# A nanobody against an excisionase-family DNA binding protein

The nanobody studied here covered a largely helical surface of its target, an excisionase-family DNA binding domain protein from Streptomyces. Aromatic and aliphatic side chains lay there alongside charged groups and a glycine-rich loop. All structures and binding outcomes were computed, and none was measured.

Target sequence: MGSTQAAQNSRRPLATPDELAVYLGVSKATIYQWSSRGGGVPLIRVGRHLRARWTDVDAWLQQQVEQKTRA

Starting nanobody: QVQLVESGGGMVQPGGSLRLSCAASGFTFSNYFMSWVRRAPGKGPEWVSRIPAKNGTIYYADSVKGRFTISRDNAKNTLYLQMNSLKPEDTALYYCVKWDFSGAGAEVSWGQGTQVTVSS

This is the structural model for those sequences.
Amino acid sequence: MGSTQAAQNSRRPLATPDELAVYLGVSKATIYQWSSRGGGVPLIRVGRHLRARWTDVDAWLQQQVEQKTRA
Amino acid sequence: QVQLVESGGGMVQPGGSLRLSCAASGFTFSNYFMSWVRRAPGKGPEWVSRIPAKNGTIYYADSVKGRFTISRDNAKNTLYLQMNSLKPEDTALYYCVKWDFSGAGAEVSWGQGTQVTVSS
Repeated sequence: MGSTQAAQNSRRPLATPDELAVYLGVSKATIYQWSSRGGGVPLIRVGRHLRARWTDVDAWLQQQVEQKTRA
Repeated sequence: QVQLVESGGGMVQPGGSLRLSCAASGFTFSNYFMSWVRRAPGKGPEWVSRIPAKNGTIYYADSVKGRFTISRDNAKNTLYLQMNSLKPEDTALYYCVKWDFSGAGAEVSWGQGTQVTVSS
């Protein structure tokens, strides 16, 4: 069975750098900087290609909300 | 600097509707990923909806899908949340949140919140 996040309807399971950049409102350069330096959304490699699991993107965003509760 | 001012909250009966607004200033609104986050009594923050800066996929929490609609008017620097078919569990303080992902993590800016209360 999937994780607790698997109860969400997933579209494609993996996001491309283009899809992430559009979704978050950043440049692809920012996505690649995360790959090289760390930080940002958790990224994985599938062969030579950089990807992110949409479930990890959602979990990361929830984590940011919790960590940065009310400025 | 960055200011986010929510309005449109209030008390409604179950099944009712409200439209929240967030007036943004102090930044180029059209460039930023925006969201609505809510905080129910005694609970941690729950993000409700997210809208990308550019054309892209809008996401909703499962608990609000089909009932809530996020939108933005970049000409008016305003973010909206249309809330239909409201339930008691939607009772919360609703925040407009600006997100900046350009650094190594996320920087967030919060509004003051607008209270939504759903009860008979």

Numbering runs sequentially along each chain and follows no antibody scheme. At the start, the binder's CDR1 and CDR2 loops gathered around target Y23, while CDR3 reached from target L24 and W34 to the helix bearing W60 through K68. The binder's framework also rested on that helix. Each round compared one substitution with the reference, the best design up to that point.

## Round 1: V108Y

With V108Y in place, the reference was predicted to remain the better binder. V108 in CDR3 had rested against target K68, and the tyrosine variant could not be placed reliably. The ring may have been too large for the site.

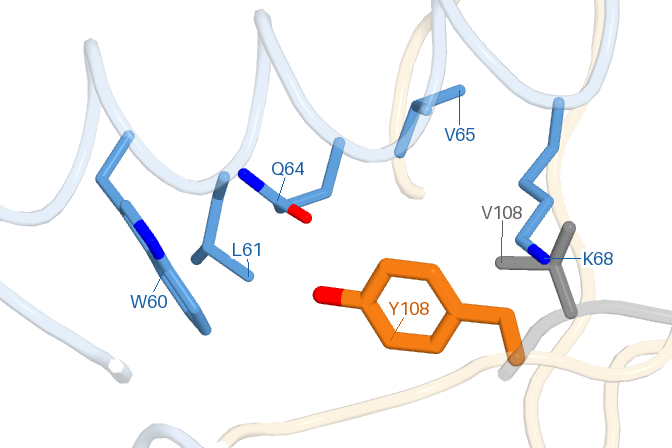
V108Y is shown with the old side chain gray, the new one orange, and target residues including Q64, V65 and K68 blue. Only one of the repeated predictions is pictured each time, with dashes for its possible hydrogen bonds; the text follows the consensus of the predictions, so the two can differ.

## Round 2: P52T

For P52T, the prediction was improved binding. Threonine lay against target Y23, as proline had at this CDR2 position. Elsewhere, target Q8 gained a hydrogen bond with the backbone of binder Y60 and a contact with binder K65, perhaps through a small adjustment of the loop. P52T was carried forward.

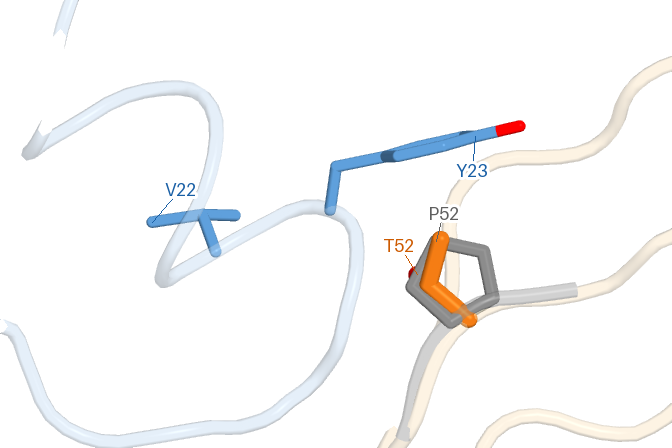
P52T is shown beside target V22 and Y23.

## Round 3: W99S

The computed consequence of W99S was greatly weakened binding. W99 in CDR3 had covered target L61, Q64 and V65, and no dependable binding arrangement emerged with serine. A small polar group presumably could not replace the broad indole ring against that helix.

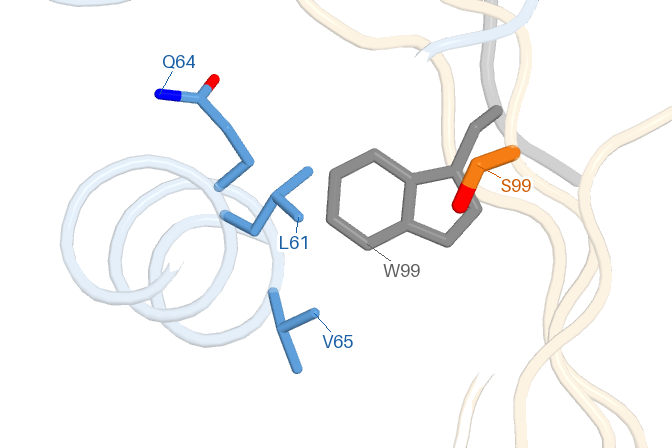
W99S is shown with target L61, Q64 and V65.

## Round 4: T52E

The T52E variant was expected to lose much of its affinity. Binder T52 had touched target Y23, whereas the glutamate variant had no reliable placement. A longer, charged side chain was probably hard to accommodate beside the aromatic ring.

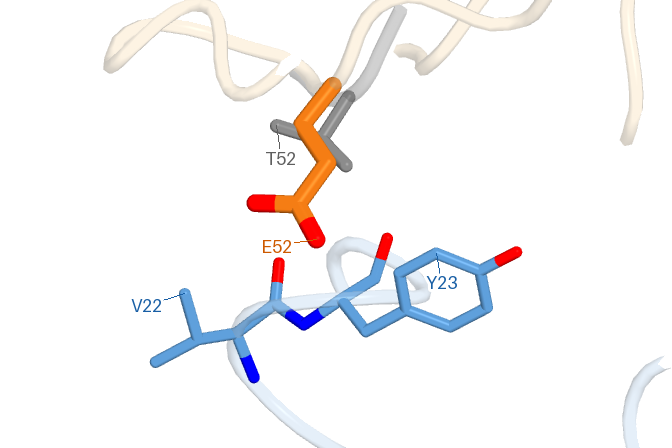
The T52E variant is laid onto the reference pose, near target V22 and Y23.

## Round 5: Y59V

Predicted binding strength for Y59V seemed about level with the reference. Valine kept this CDR2 position's contact with target Y23 but lost Q5. Binder Y60 gave up its hydrogen bond to target Q8, while binder F33 reached target L61. The tyrosine ring thus appeared dispensable, although it stayed in the reference.

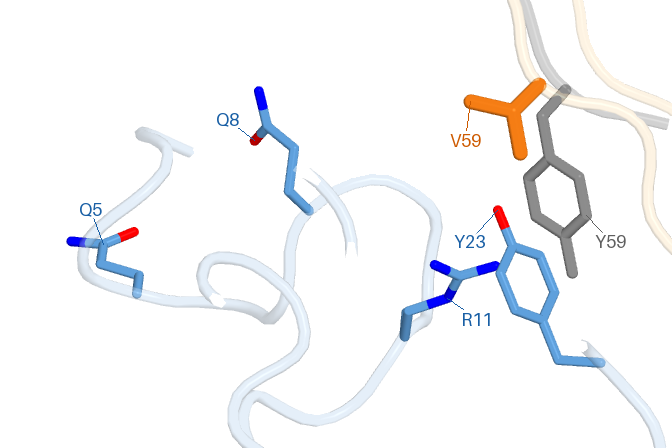
Y59V is shown with target Q5, Q8, R11 and Y23.

## Round 6: G103P

G103P brought a large predicted gain in complex formation. Proline kept the glycine's backbone hydrogen bond to target W34 and added packing against target Q33 and R37. The backbone of binder S102 also bonded to W34, although binder A104 lost its backbone bond to target G40 and binder K65 left target Q8.

Proline offers a nonpolar ring and restricts the backbone, so it may have both enlarged the contact surface and steadied CDR3. The reference became P52T+G103P.

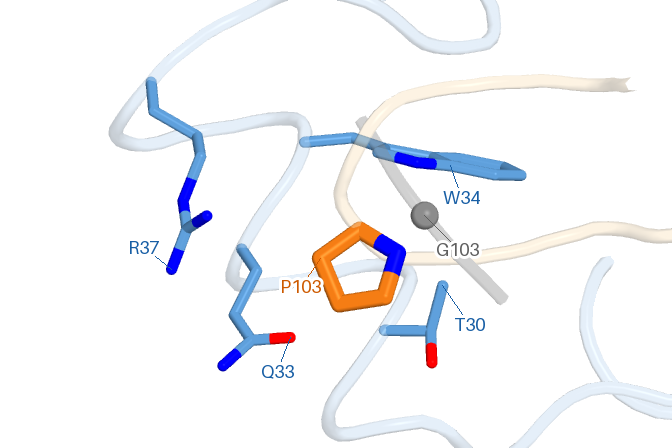
G103P is shown with target T30, Q33, W34 and R37.

## Round 7: I58R

With I58R added, the variant was predicted to outperform the reference. Neither residue at this CDR2 position touched the target consistently, so the contacts did not explain the gain. The reference became P52T+G103P+I58R.

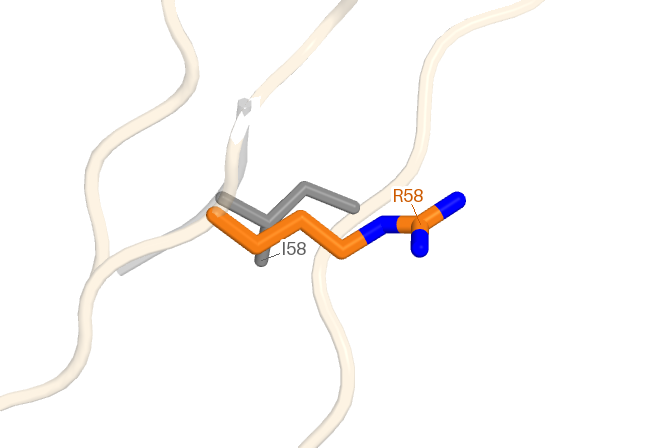
I58R is shown with no target residue near enough to draw.

## Round 8: W99V

For W99V, modelled binding worsened sharply. Valine maintained none of the tryptophan's contacts with target L61, Q64 and V65. Binder P103 also lost its hydrogen bond to target W34, and binder E107 its salt bridge to target K68. New packing by binder Y95 and V108 did not compensate. Nonpolar character without reach was apparently insufficient.

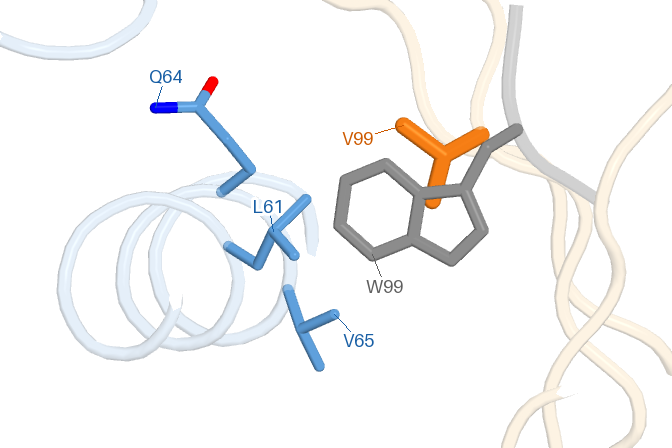
W99V is shown beside target L61, Q64 and V65.

## Round 9: A106L

The predicted consequence of A106L was much weaker binding. In CDR3, leucine retained alanine's contacts with target W60 and Q64 and its backbone bond to K68, and also leaned on that lysine. Despite further packing elsewhere, the hydrogen bonds from binder R50 and P103 to target Y23 and W34 disappeared, as did the binder's E107 salt bridge. Added bulk probably pushed these polar partners out of alignment.

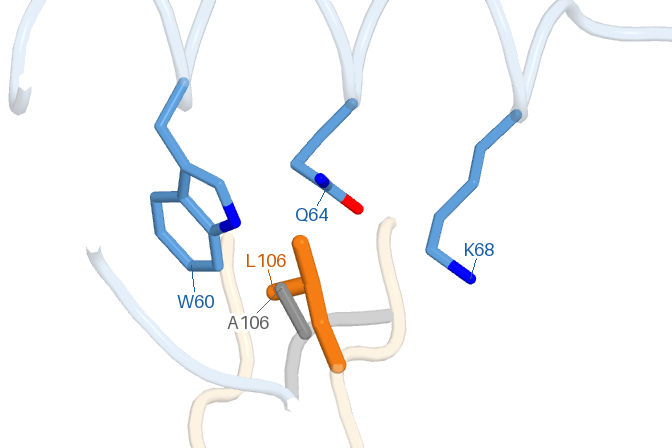
A106L is shown with target W60, Q64 and K68.

## Round 10: F33R

The F33R variant was expected to suffer a large loss of affinity. F33 in CDR1 had lain against target Y23 and L24. Arginine instead hydrogen-bonded to the backbone of target G25, and the nanobody changed position, separating binder R50 from target Y23 and D58, and binder T52 from Y23. A charge seemed poorly suited to this nonpolar patch.

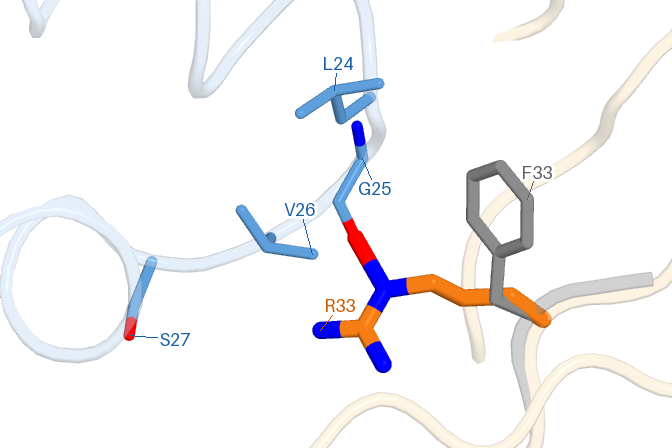
F33R is shown near target L24, G25, V26 and S27, with the old binder laid onto the new pose.

## Round 11: G105L

Computed binding strength for G105L was far below that of the reference. G105 in CDR3 had only grazed target W34, G39, G40 and W60, and leucine merely brushed K68. Binder A106 lost contact with target Q64, and binder E107 lost its salt bridge. Glycine's small size or backbone freedom may have let its neighbours sit properly.

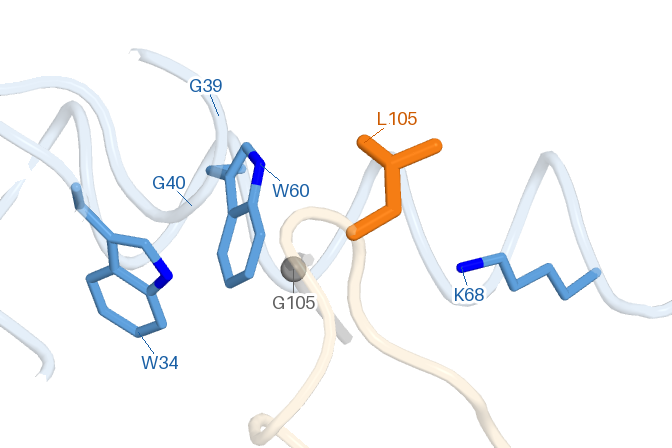
G105L is shown with target W34, G39, G40, W60 and K68.

## Round 12: W99Y

When W99Y was introduced, the reference remained the better predicted binder. Tyrosine still covered target L61, Q64 and V65, but binder W110 lost its packing and hydrogen bond to target K68, while binder W47 and V108 gained contacts. The penalty was smaller than with serine or valine, suggesting that another aromatic ring could partly replace the indole.

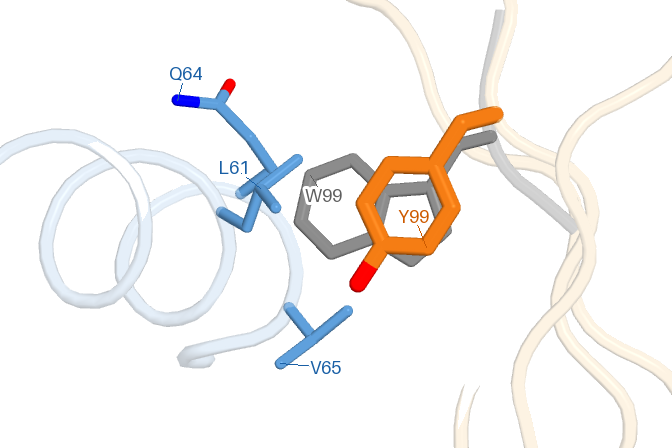
W99Y is shown with target L61, Q64 and V65.

## Round 13: W99T

For W99T, the prediction was far poorer binding. Without the tryptophan against target L61, Q64 and V65, no trustworthy complex was obtained. Threonine, like serine and valine, was probably too short to span that surface.

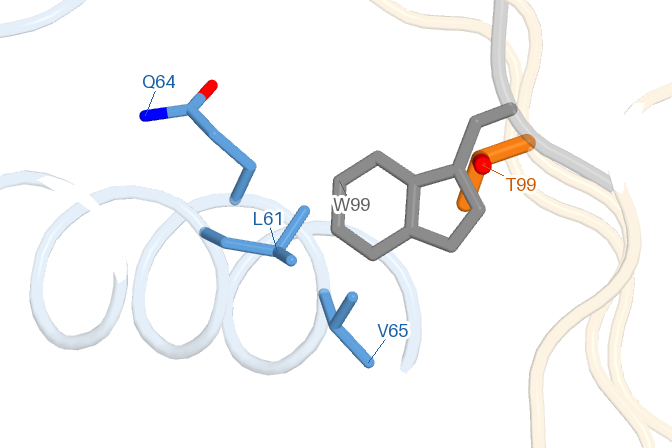
W99T is shown near target L61, Q64 and V65.

## Round 14: F101I

The modelled consequence of F101I was severely weakened binding. F101 in CDR3 had nestled among target L24, V26, W34, W60 and L61, and isoleucine reached all but L61. Binder P103 gained target T30, but binder F33 left target Y23 and binder W47 lost its backbone bond to target Q62. The hydrophobic cluster appeared to need the length and flat shape of the ring.

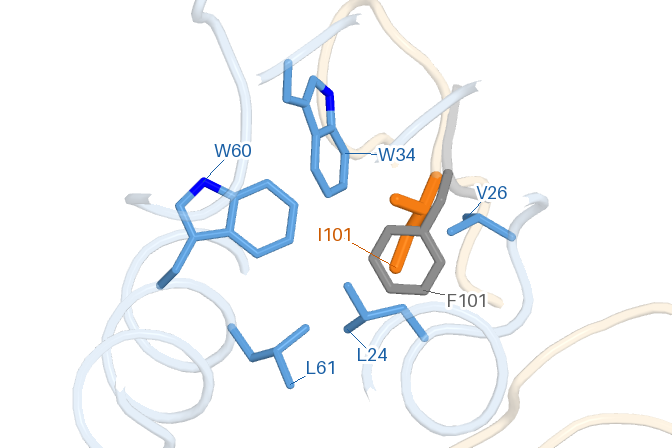
F101I is shown among target L24, V26, W34, W60 and L61.

## Round 15: T52P

The T52P variant was expected to keep roughly the affinity of the reference. Either residue rested against target Y23, and threonine was retained. Its advantage in round 2 was no longer evident alongside G103P+I58R, suggesting that a substitution's value can depend on the surrounding sequence.

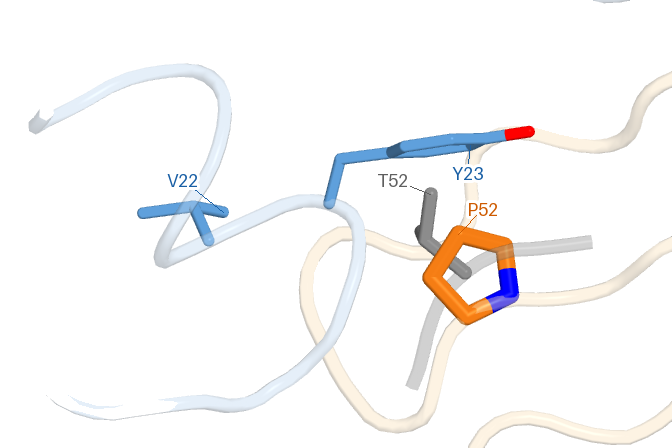
T52P is shown beside target V22 and Y23.

## Round 16: A106Y

Predicted binding strength for A106Y was much lower than for the reference. Tyrosine contacted target W60, Q64 and K68 and hydrogen-bonded to Q64, but lacked alanine's backbone bond to K68. As with leucine, the binder's P103 hydrogen bond and E107 salt bridge were lost. A large residue here again seemed to gain local contact at the expense of the rest of CDR3.

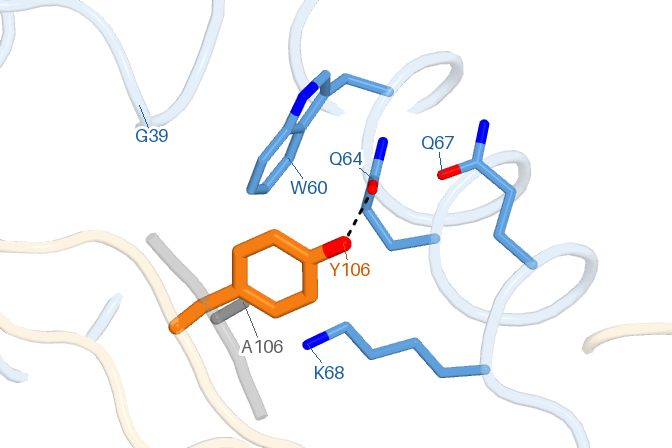
A106Y is shown with target G39, W60, Q64, Q67 and K68.

## Round 17: R50D

R50D brought a predicted loss in complex formation. R50 in CDR2 had hydrogen-bonded to target Y23, formed a salt bridge with D58 and lain against L61. Aspartate kept only the bond to Y23. Its short reach and negative charge, which cannot pair with target D58, probably accounted for the decline.

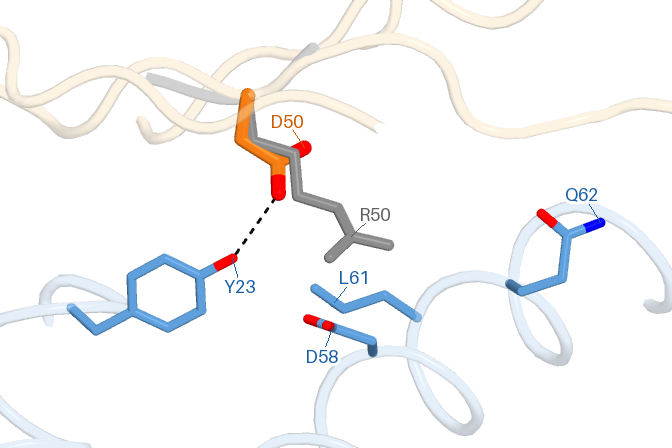
R50D is shown with target Y23, D58, L61 and Q62.

## Round 18: V108W

With V108W in place, the reference was by far the better predicted binder. Valine had touched target K68, whereas the tryptophan variant found no convincing position on the target. Together with V108Y, this suggested little room for an aromatic side chain.

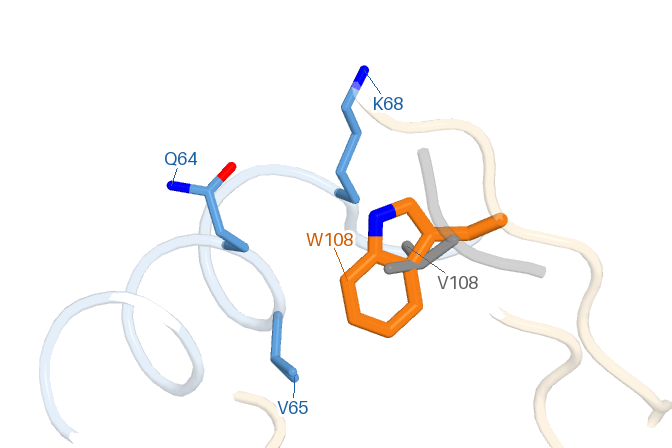
V108W is shown with target Q64, V65 and K68.

## Round 19: F101N

For F101N, computed binding fell steeply. Phenylalanine had occupied the cluster of target L24, V26, W34, W60 and L61, and the asparagine complex could not be modelled with confidence. A small amide would probably fill that space poorly and be costly to remove from water.

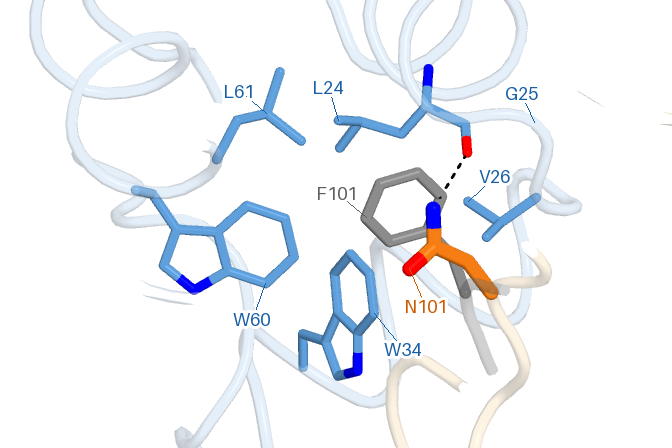
F101N is shown with target L24, G25, V26, W34, W60 and L61.

## The final design

The best design of the series was P52T+G103P+I58R. It was predicted to bind far better than the start, and its interface was modelled with confidence.

Final sequence: QVQLVESGGGMVQPGGSLRLSCAASGFTFSNYFMSWVRRAPGKGPEWVSRITAKNGTRYYADSVKGRFTISRDNAKNTLYLQMNSLKPEDTALYYCVKWDFSPAGAEVSWGQGTQVTVSS

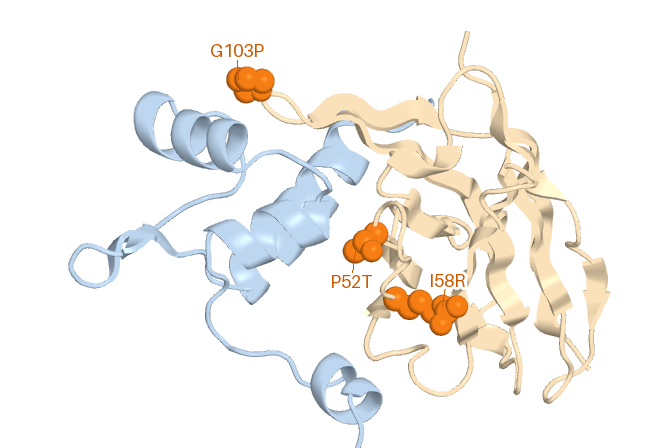
The whole final complex is shown with the target pale blue, the binder pale orange, and side chains that differ from the start as orange spheres.

## What this target wants from a binder

The predictions favored an aromatic core on the binder: F33 against target Y23 and L24, W99 across target L61, Q64 and V65, and F101 in the hydrophobic cluster around target W34 and W60. Beside this core, they favored a long, positive side chain at binder position 50 to pair with target D58.

The rest of CDR3 did best with compact residues: proline at 103, which gave the largest predicted gain, glycine at 105, alanine at 106 and valine at 108. CDR2 allowed some choice, accepting threonine or proline at 52 in the final background and tyrosine or valine at 59 in an earlier one. Arginine at binder position 58 was favored without a contact to explain it.

The predictions argued against smaller or more polar replacements in the binder's aromatic core, negative charge at its positions 50 and 52, and bulk at 105, 106 and 108. Extra packing at one residue was no guarantee of better predicted binding, and had to be weighed against what the rest of the interface lost.